Target, an SGNH/GDSL hydrolase family protein from Campylobacter: MINKNIVLLGESHFAFKNGITQGILDTGCNCFNLSLGGTPSLQNLYELVRNKKLLKNADLIITGSNTHDIAQYNSLDLFPKSYQVINWLYKELYFLKKKIICFIAPTPQKWLNENCVKYINTLHKKLAARYGFNIIDMNEKHLKSLYKLIQRDEAHDFDFIYERAWKKYSKQY

Starting design, a 65-residue minibinder: MKAKRLIKEITFLRKFFSIVIKIIFVGDDDDDEEAEEKLMKELEKLVEEFEEDEEEEDEDDEDDD

In silico complex, binder last:
């Protein structure tokens, strides 16, 4: 039905049977999954660089590796390095000039350092917003994730969604 | 129990991304505001149902402890 090329660039959430990949396939799209379980943003950058022809032909790219970035950049002295790597990935995604969704996977805070969780998830969302990417944040509740799908640049497909989500979000706060 | 929550999240994400893909490419073709609005309503309903189910699971998990 929808015959588009969707590229997944992430980790285990994109590999679950009957999950995100199947939802994409249910629409009739082609799905090219470059994801590798257990890997941080640097792996996504590597896959981007070595698969540029595939990514340049994509109609949509969905990326995410916040959980493993949190595991890799697990102390304050590593945060500048996390910014360098994650910003590098986002700049490369930006230069592709494609529709991008940044998926922020659920983070069970019981076994992760909460400051690292806050920092890494916030960094991903801030960089996604800076480069004009859509965000789907599974850690947001009560439709807050919908307002994060909306970007304010010309490549953003969800301007209508942003207004609806923002109106609901504003009423809550 | 994380396994029950993970299965619900996986199932939610399948449906969520199916609708999101449709919304993205309906808007990309520059037509049919009615279809886009219908898809948005379906997405909002899916999210509301998922959030309600999570509230029930949180209570059940506490009672199991």
């Amino acid at each position: 039905m929808i015959n588009k090329n969707i590229v997944l660039l992430g980790e285990s959430h994109f590999a679950f049977k009957n999950g995100i990949t199947q939802g994409i396939l249910d629409t009739g799209c082609n799905c090219f999954n470059l994801s590798l379980g257990g890997t941080p943003s640097l792996q996504n950058l590597y896959e981007l660089v070595r698969n540029k022809k595939l990514l340049k032909n994509a109609d949509l790219i969905i990326t995410g590796s916040n959980t493993h970035d949190i595991a890799q950049y697990n102390s304050l002295d590593l945060f500048p390095k996390s910014y360098q790597v994650i910003n590098w990935l986002y700049k490369e995604l930006y230069f592709l000039k494609k529709k991008i969704i940044c998926f922020i996977a659920p983070t069970p805070q019981k076994w992760l350092n909460e400051n690292c969780v806050k920092y890494i998830n916030t960094l991903h969302k801030k960089l996604a917003a800076r480069y004009g990417f859509n965000i789907i944040d599974m850690n947001e509740k009560h439709l807050k994730s919908l307002y994060k799908l909306i970007q304010r640049d010309e490549a953003h497909d969800f301007d209508f969604i942003y207004e609806r989500a923002w109106k609901k979000y504003s009423k809550q706060y | 129990m994380k396994a029950k929550r993970l299965i619900k999240e996986i199932t939610f994400l399948r449906k969520f991304f199916s609708i999101v893909i449709k919304i993205i490419f309906v808007g990309d073709d520059d037509d049919d505001e009615e279809a886009e609005e219908k898809l948005m309503k379906e997405l909002e309903k899916l999210v509301e149902e998922f959030e309600e189910d999570e509230e029930e699971e949180d209570e059940d998990d506490e009672d199991d402890d």

The site is a largely hydrophobic surface built from target strand residues I6, L60, I62, I101, F103 and I136 and a target helix carrying I20, G23, I24, D26 and T27. Target loops add K99 and the stretch from M138 to I150. The binder lays its first helix across the strands and helix, while its second reaches the loop around target K141. Nobody has measured binding here, so every structure and effect below is a computed prediction. Each design is compared with the baseline, meaning the best design up to that point.

The F16L+G27R+E48A change seems to help predicted binding. In the binder's first helix, L16 keeps the phenylalanine's contact with target I136 and adds target L143. Binder R27 rests against target I150 and hydrogen bonds to its backbone, where glycine had no lasting contact, although it also brings a positive charge near target R152. In the second helix, E48A gives up only a glancing touch on target L143. The added grip on the target loop plausibly explains the gain, but no single substitution can claim it. All three go into the baseline.

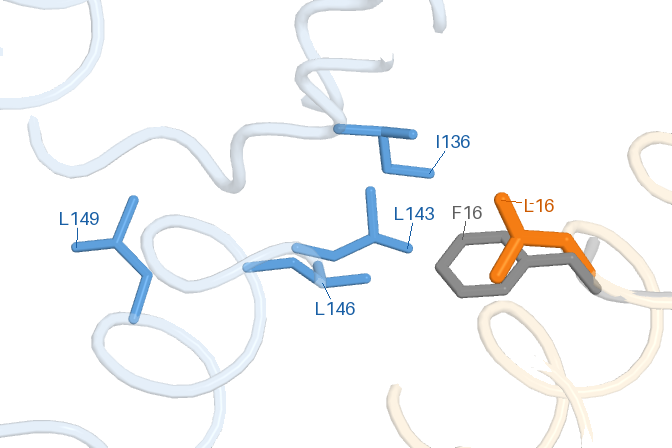
F16L beside target I136, L143, L146 and L149, with the old side chain gray, the new one orange and target residues blue. Throughout, dashed lines are the polar contacts of just the one model drawn; the text follows the consensus of the predictions, so the two can differ.

If I24Y+E44P is engineered into this binder, the target is predicted to find it a far looser partner. Binder I24 sits against target K99 and I101, whereas the tyrosine contacts and hydrogen bonds to target Y147. The binder shifts, and its L16 loses target I136 and L143. Position 44 has little contact to lose, but proline lacks the backbone NH a helix needs and may distort the second helix. Either substitution could be responsible, and neither is kept.

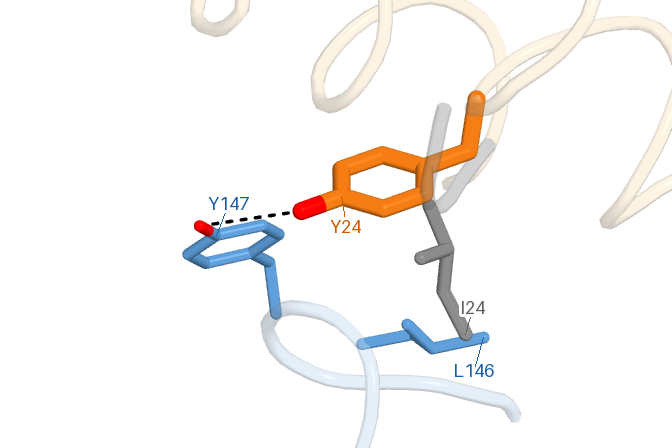
I24Y with target L146 and Y147, the old binder superimposed on the new pose.

If the binder undergoes R14H+R27F, its complex with the target is expected to form less readily. Binder R14 lies along target N18, G19, Q22 and G23 and makes a salt bridge to target D26. The shorter, mostly neutral histidine misses N18 and offers D26 a hydrogen bond instead. Binder F27, whose side chain cannot donate a hydrogen bond, loses hold of target I150. Both sites appear to suit a long polar side chain, and both arginines stay.

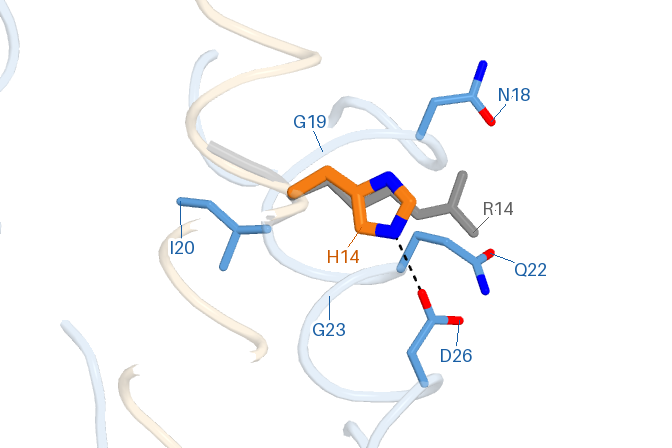
R14H among target N18, G19, I20, Q22, G23 and D26.

The F17K+I21A change seems to hurt badly, to the point that the prediction cannot place the binder reliably. That leaves only the old contacts to read. Binder F17 sits among target I20, I62, F103 and I136, and binder I21, one turn along, meets target I24 and T27. Putting a charge into that greasy patch while trimming its neighbor probably strips out the center of the interface. The baseline stands.

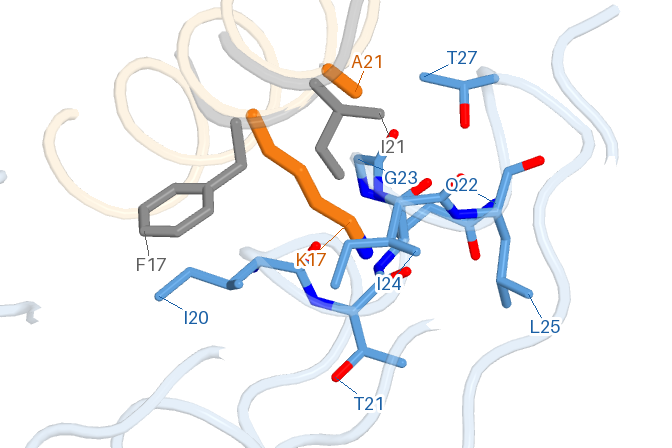
F17K+I21A overlaid on the earlier design's pose, near target I20, G23, I24 and T27.

With L13R+E44D built in, the target should find the binder a much looser partner, according to the prediction. Binder L13 fits against target I20, F103 and M138. Arginine keeps M138 and reaches target P106 but leaves I20 and F103, and binder F50 also comes off target M138. E44D removes only a faint contact with target Y147. I suspect the charge in a nonpolar pocket, though aspartate is also a poorer helix former than glutamate. Both are dropped.

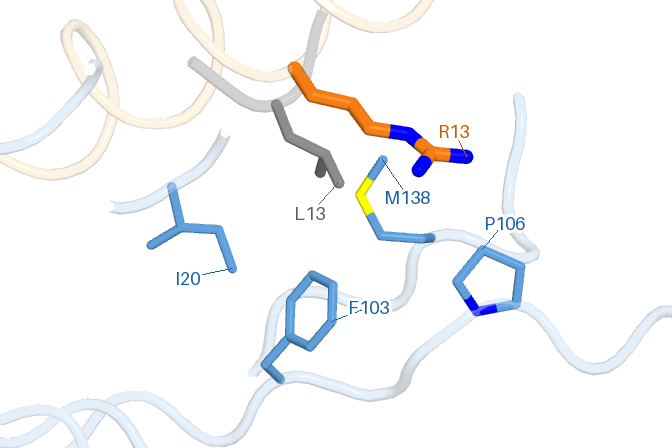
L13R with target I20, F103, P106 and M138.

After L16G+V20A+I24T, the complex is predicted to form far less readily. No trustworthy arrangement of the two chains emerges. In the baseline, binder L16 contacts target I136 and L143, V20 grazes target I101, I136 and L146, and I24 leans on target K99 and I101. Shrinking side chains on three successive turns likely removes a hydrophobic ridge, and glycine may loosen the helix as well. None of the three carries forward.

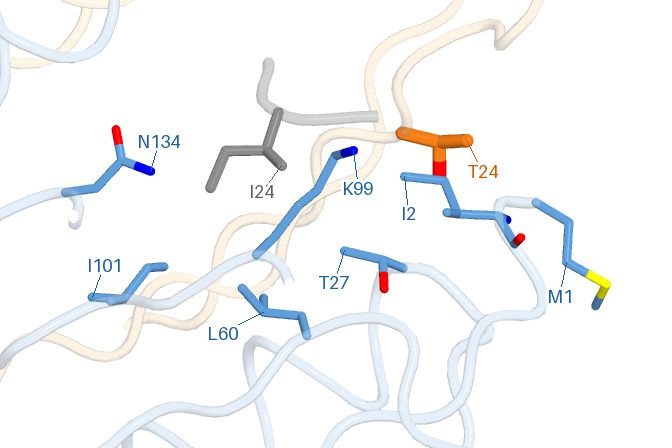
I24T placed on the earlier design's pose, with target residues including L60, K99, I101 and N134.

The I10M+R14Y+M40V change seems to weaken modelled binding. Binder M10 keeps its contact with target F16 and adds target N18. Binder Y14 still covers target G19, Q22 and G23, but it loses N18 and trades the salt bridge with target D26 for a hydrogen bond, much as histidine does. On the second helix, V40 holds target I150 but lets go of target Y147. A second setback involving position 14 hints that its charge matters, although neither design tests that alone. The baseline is unchanged.

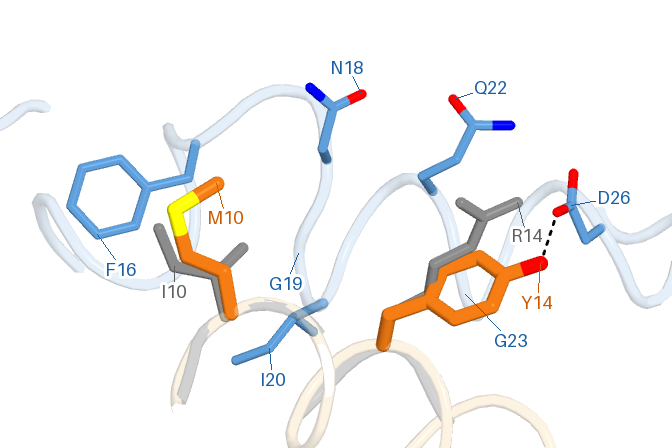
R14Y+I10M with target F16, N18, G19, Q22, G23 and D26.

If D28S+E51L is introduced, the target is predicted to find the binder a tighter partner. This comes despite lost polar contacts. Binder S28 only brushes target K99, where aspartate made a salt bridge, and binder L51 gives up the glutamate's hydrogen bonds to target H142. The leucine still lies against target K141 and H142 and now reaches target L143. Elsewhere, binder F17, I21 and I23 pick up target I101, I6 and L149, respectively, while a few other contacts lapse. Exposed polar pairs compete with water, so nonpolar packing may be worth more here. Both substitutions join the baseline.

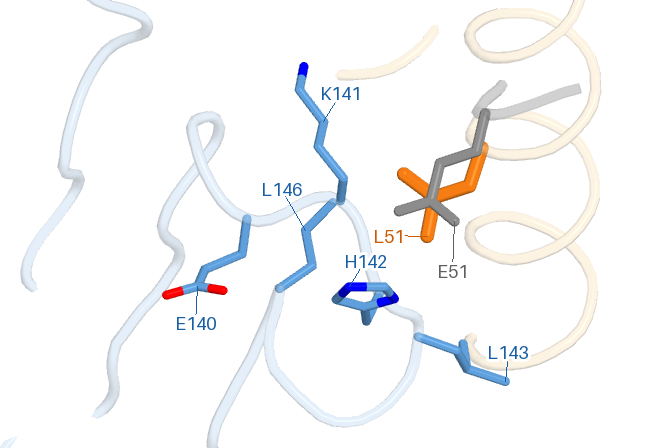
E51L against target E140, K141, H142, L143 and L146.

If the binder takes on L13F+D65N, the complex is expected to assemble less readily. Binder F13 retains target I20, F103 and M138 and adds target P106. However, binder F17 loses target I101, L51 loses target H142, and E54 loses its salt bridge to target K141. Position 65, at the binder's tail, has no stable contact in either form. My reading is that the larger ring nudges its neighbors out of place, so an extra local contact need not improve the overall fit. The design is set aside.

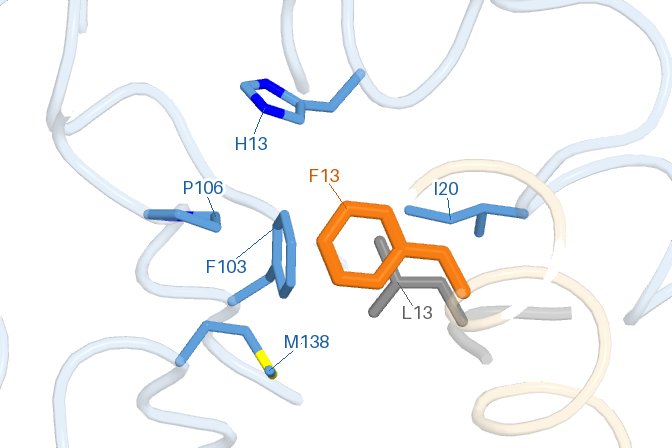
L13F surrounded by target H13, I20, F103, P106 and M138.

The I21V+V47I change seems to hurt in the prediction. Binder I21 spans target I6, I24 and T27, and valine, one carbon smaller, no longer reaches target I24. On the second helix, I47 keeps target L143 and L146 but loses target Y147. Binder F17, I23 and F25 each shed a contact too, which suggests that even conservative swaps can alter how the first helix seats. Neither is retained.

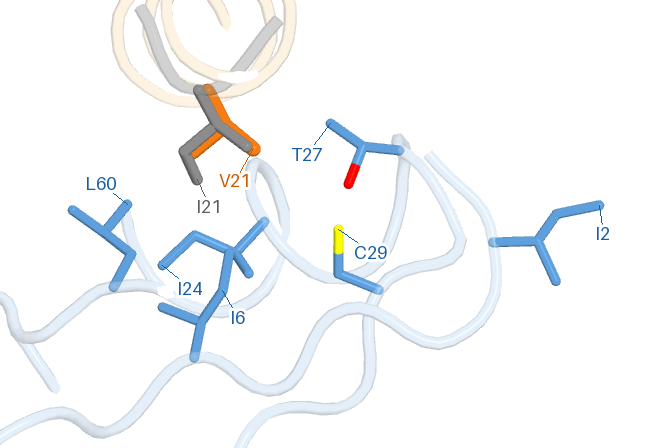
I21V with target I2, I6, I24, T27, C29 and L60.

Put I23R+S28A into the binder, and the target is expected to find it a looser partner. Binder I23 rests on target L149, while arginine leaves that leucine and only skims target Y147. Binder R27 also loses its hydrogen bond to the backbone of target L149. Position 28 hardly engages target K99 as either serine or alanine, so the weakened hold around L149 is the likelier cause. The baseline stays.

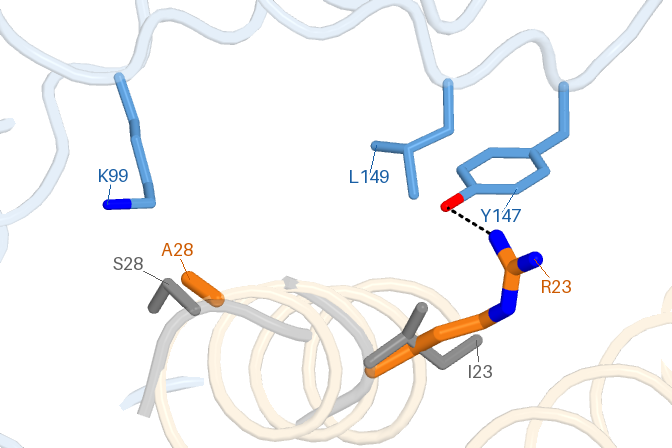
I23R+S28A near target K99, Y147 and L149.

If the binder undergoes K22Q+E49D, its complex is predicted to form about as readily as before. Binder Q22 keeps the lysine's contact with target I2 and drops target T27, while binder position 49 makes no persistent contact either way. The lysine's charge and its touch on T27 look dispensable, but with nothing gained the pair is not adopted.

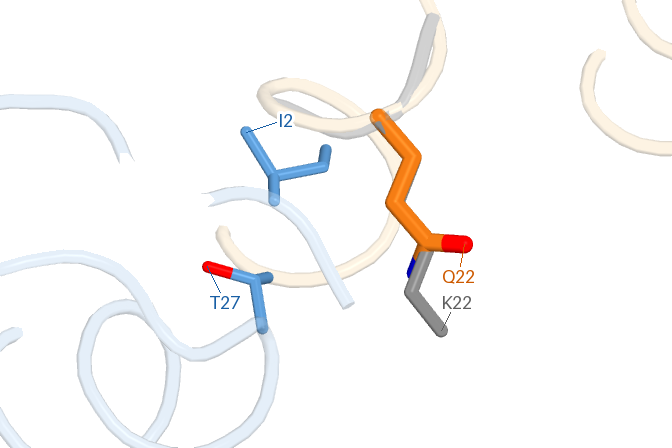
K22Q beside target I2 and T27.

The M40E+V47I change seems to do next to nothing to computed binding. Binder M40 has only a marginal contact with target L149, and glutamate has none. Binder I47 covers target L143, L146 and Y147, just as valine does. Because V47I is tolerated here, I21V becomes the stronger suspect in the earlier I21V+V47I design. The baseline keeps M40 and V47.

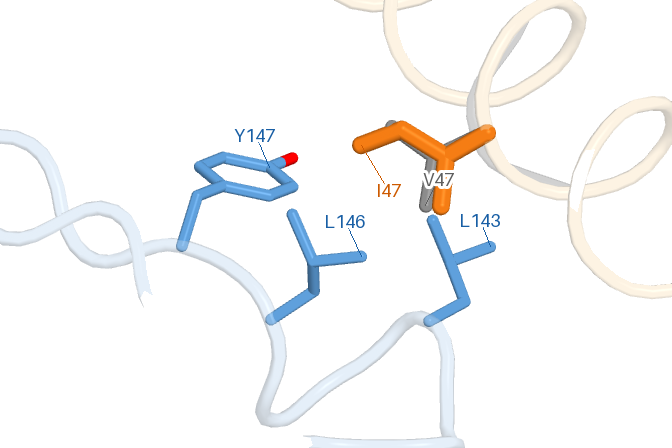
V47I against target L143, L146 and Y147.

If L16I+S18Q is engineered in, the target is predicted to find the binder an essentially unchanged partner. Binder I16 only grazes target I136 and L146, where leucine sat firmly against I136. Binder Q18 extends the serine's contact with target G23 to target D26 and T27. A small loss and a small gain may cancel, or neither may matter much. Neither substitution is carried forward.

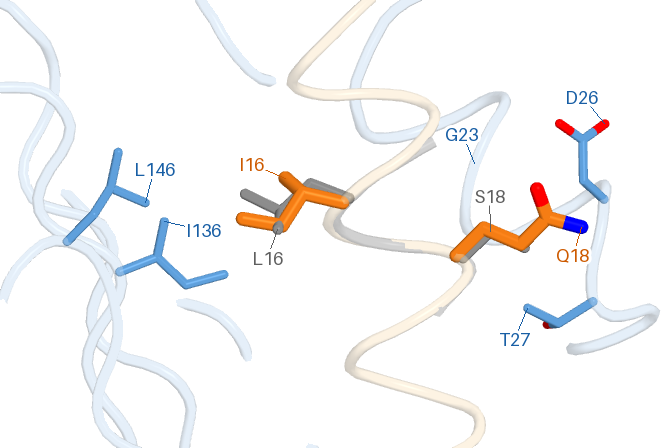
S18Q+L16I with target G23, D26, T27, I136 and L146.

With A3E+K22Q+M40E, the modelled complex forms about as readily as the baseline's. Binder position 3 has no lasting target contact before or after. Binder Q22 again keeps target I2 without T27, and E40 again gives up a light touch on target L149. These positions appear peripheral enough to absorb a shift toward negative charge, and the baseline remains as it is.

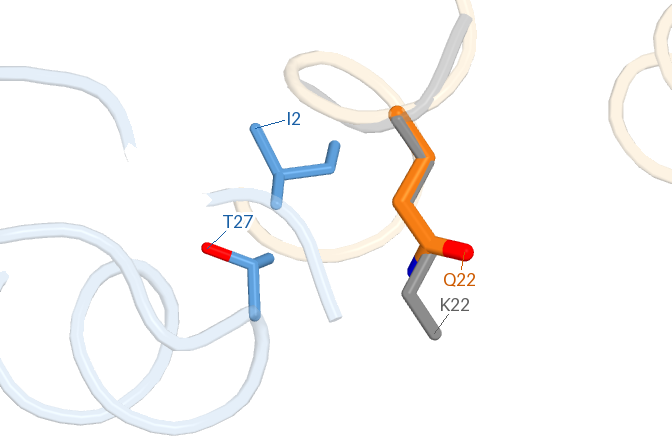
K22Q with target I2 and T27.

The V20G+I21M+K22L change seems to damage predicted binding severely. Binder V20 sits against target I136 and L149, and glycine replaces that packing with a backbone hydrogen bond to target Y147 as the binder moves on the site. Binder M21 adds target C29 and L60 to the isoleucine's contacts, while L22 loses target T27 and scarcely reaches target I2. A gap at position 20 and a more flexible helix could outweigh the methionine's extra reach, though the effects cannot be separated. All three are discarded.

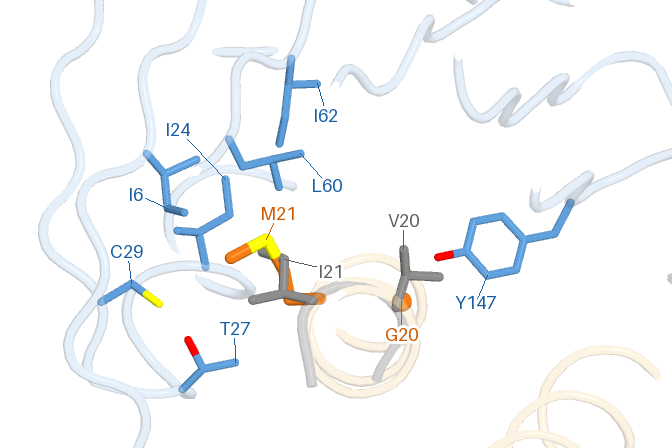
I21M+V20G with target I6, I24, T27, C29, L60, I62 and Y147.

If L6Y+F17Q+I24V goes into the binder, the target is expected to find it a far looser partner. Binder Y6 firms up a slight contact with target F16. Binder Q17, however, keeps only target I20 and I62, losing I101, F103 and I136, and binder V24 holds target K99 but also loses I101. The salt bridge from binder E54 to target K141 disappears too. Like lysine before it, glutamine is probably a poor stand-in for an aromatic ring on these hydrophobic strands. The design is not kept.

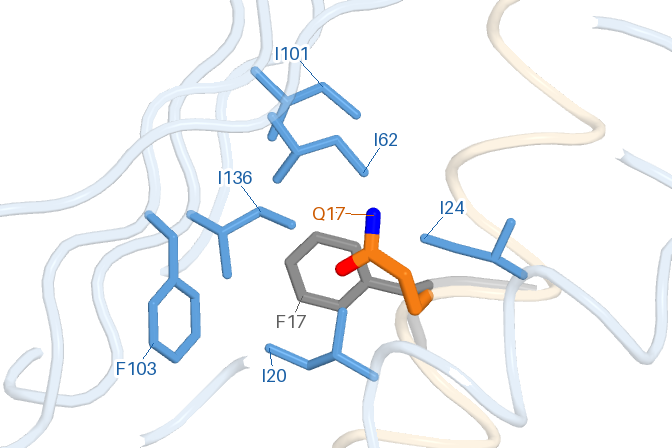
F17Q among target I20, I24, I62, I101, F103 and I136.

The best design overall carries F16L+G27R+D28S+E48A+E51L. It is predicted to bind far better than the starting design, and its interface is modelled with confidence.

Its sequence is: MKAKRLIKEITFLRKLFSIVIKIIFVRSDDDDEEAEEKLMKELEKLVAEFLEDEEEEDEDDEDDD

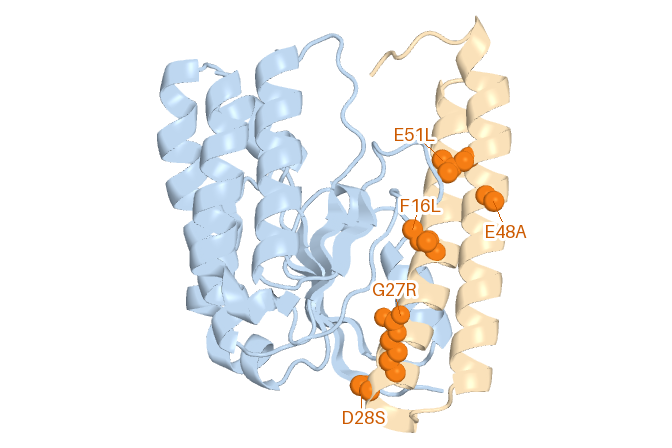
The whole final complex, with the target pale blue, the binder pale orange and side chains that differ from the start as orange spheres.

For this target, the predictions favor a continuous, closely fitted hydrophobic face on the binder's first helix. That means an aromatic F17 over target I20, I62, I101, F103 and I136, a leucine-sized residue at binder position 13, and isoleucines at 21 and 24. Aliphatic side chains at binder positions 16, 20 and 23 extend the face toward target I136 and L149, while binder F25 covers target I2 and L60. At the rim, the favored designs pair binder R14 with target D26 and let binder R27 reach the backbone of the target loop. On the second helix, they place nonpolar residues at 47 and 51 against the loop from target K141 to Y147.

Binder positions 3, 18, 22, 40 and 49 look tolerant of the polar replacements tried. Since the substitutions come in groups, advice on any one position is an inference. With that caveat, the predictions argue against charged or polar residues at binder positions 13, 17 and 23, larger rings at 13 and 24, replacing R14, trimming the hydrophobic ridge, and putting glycine or proline into the helices.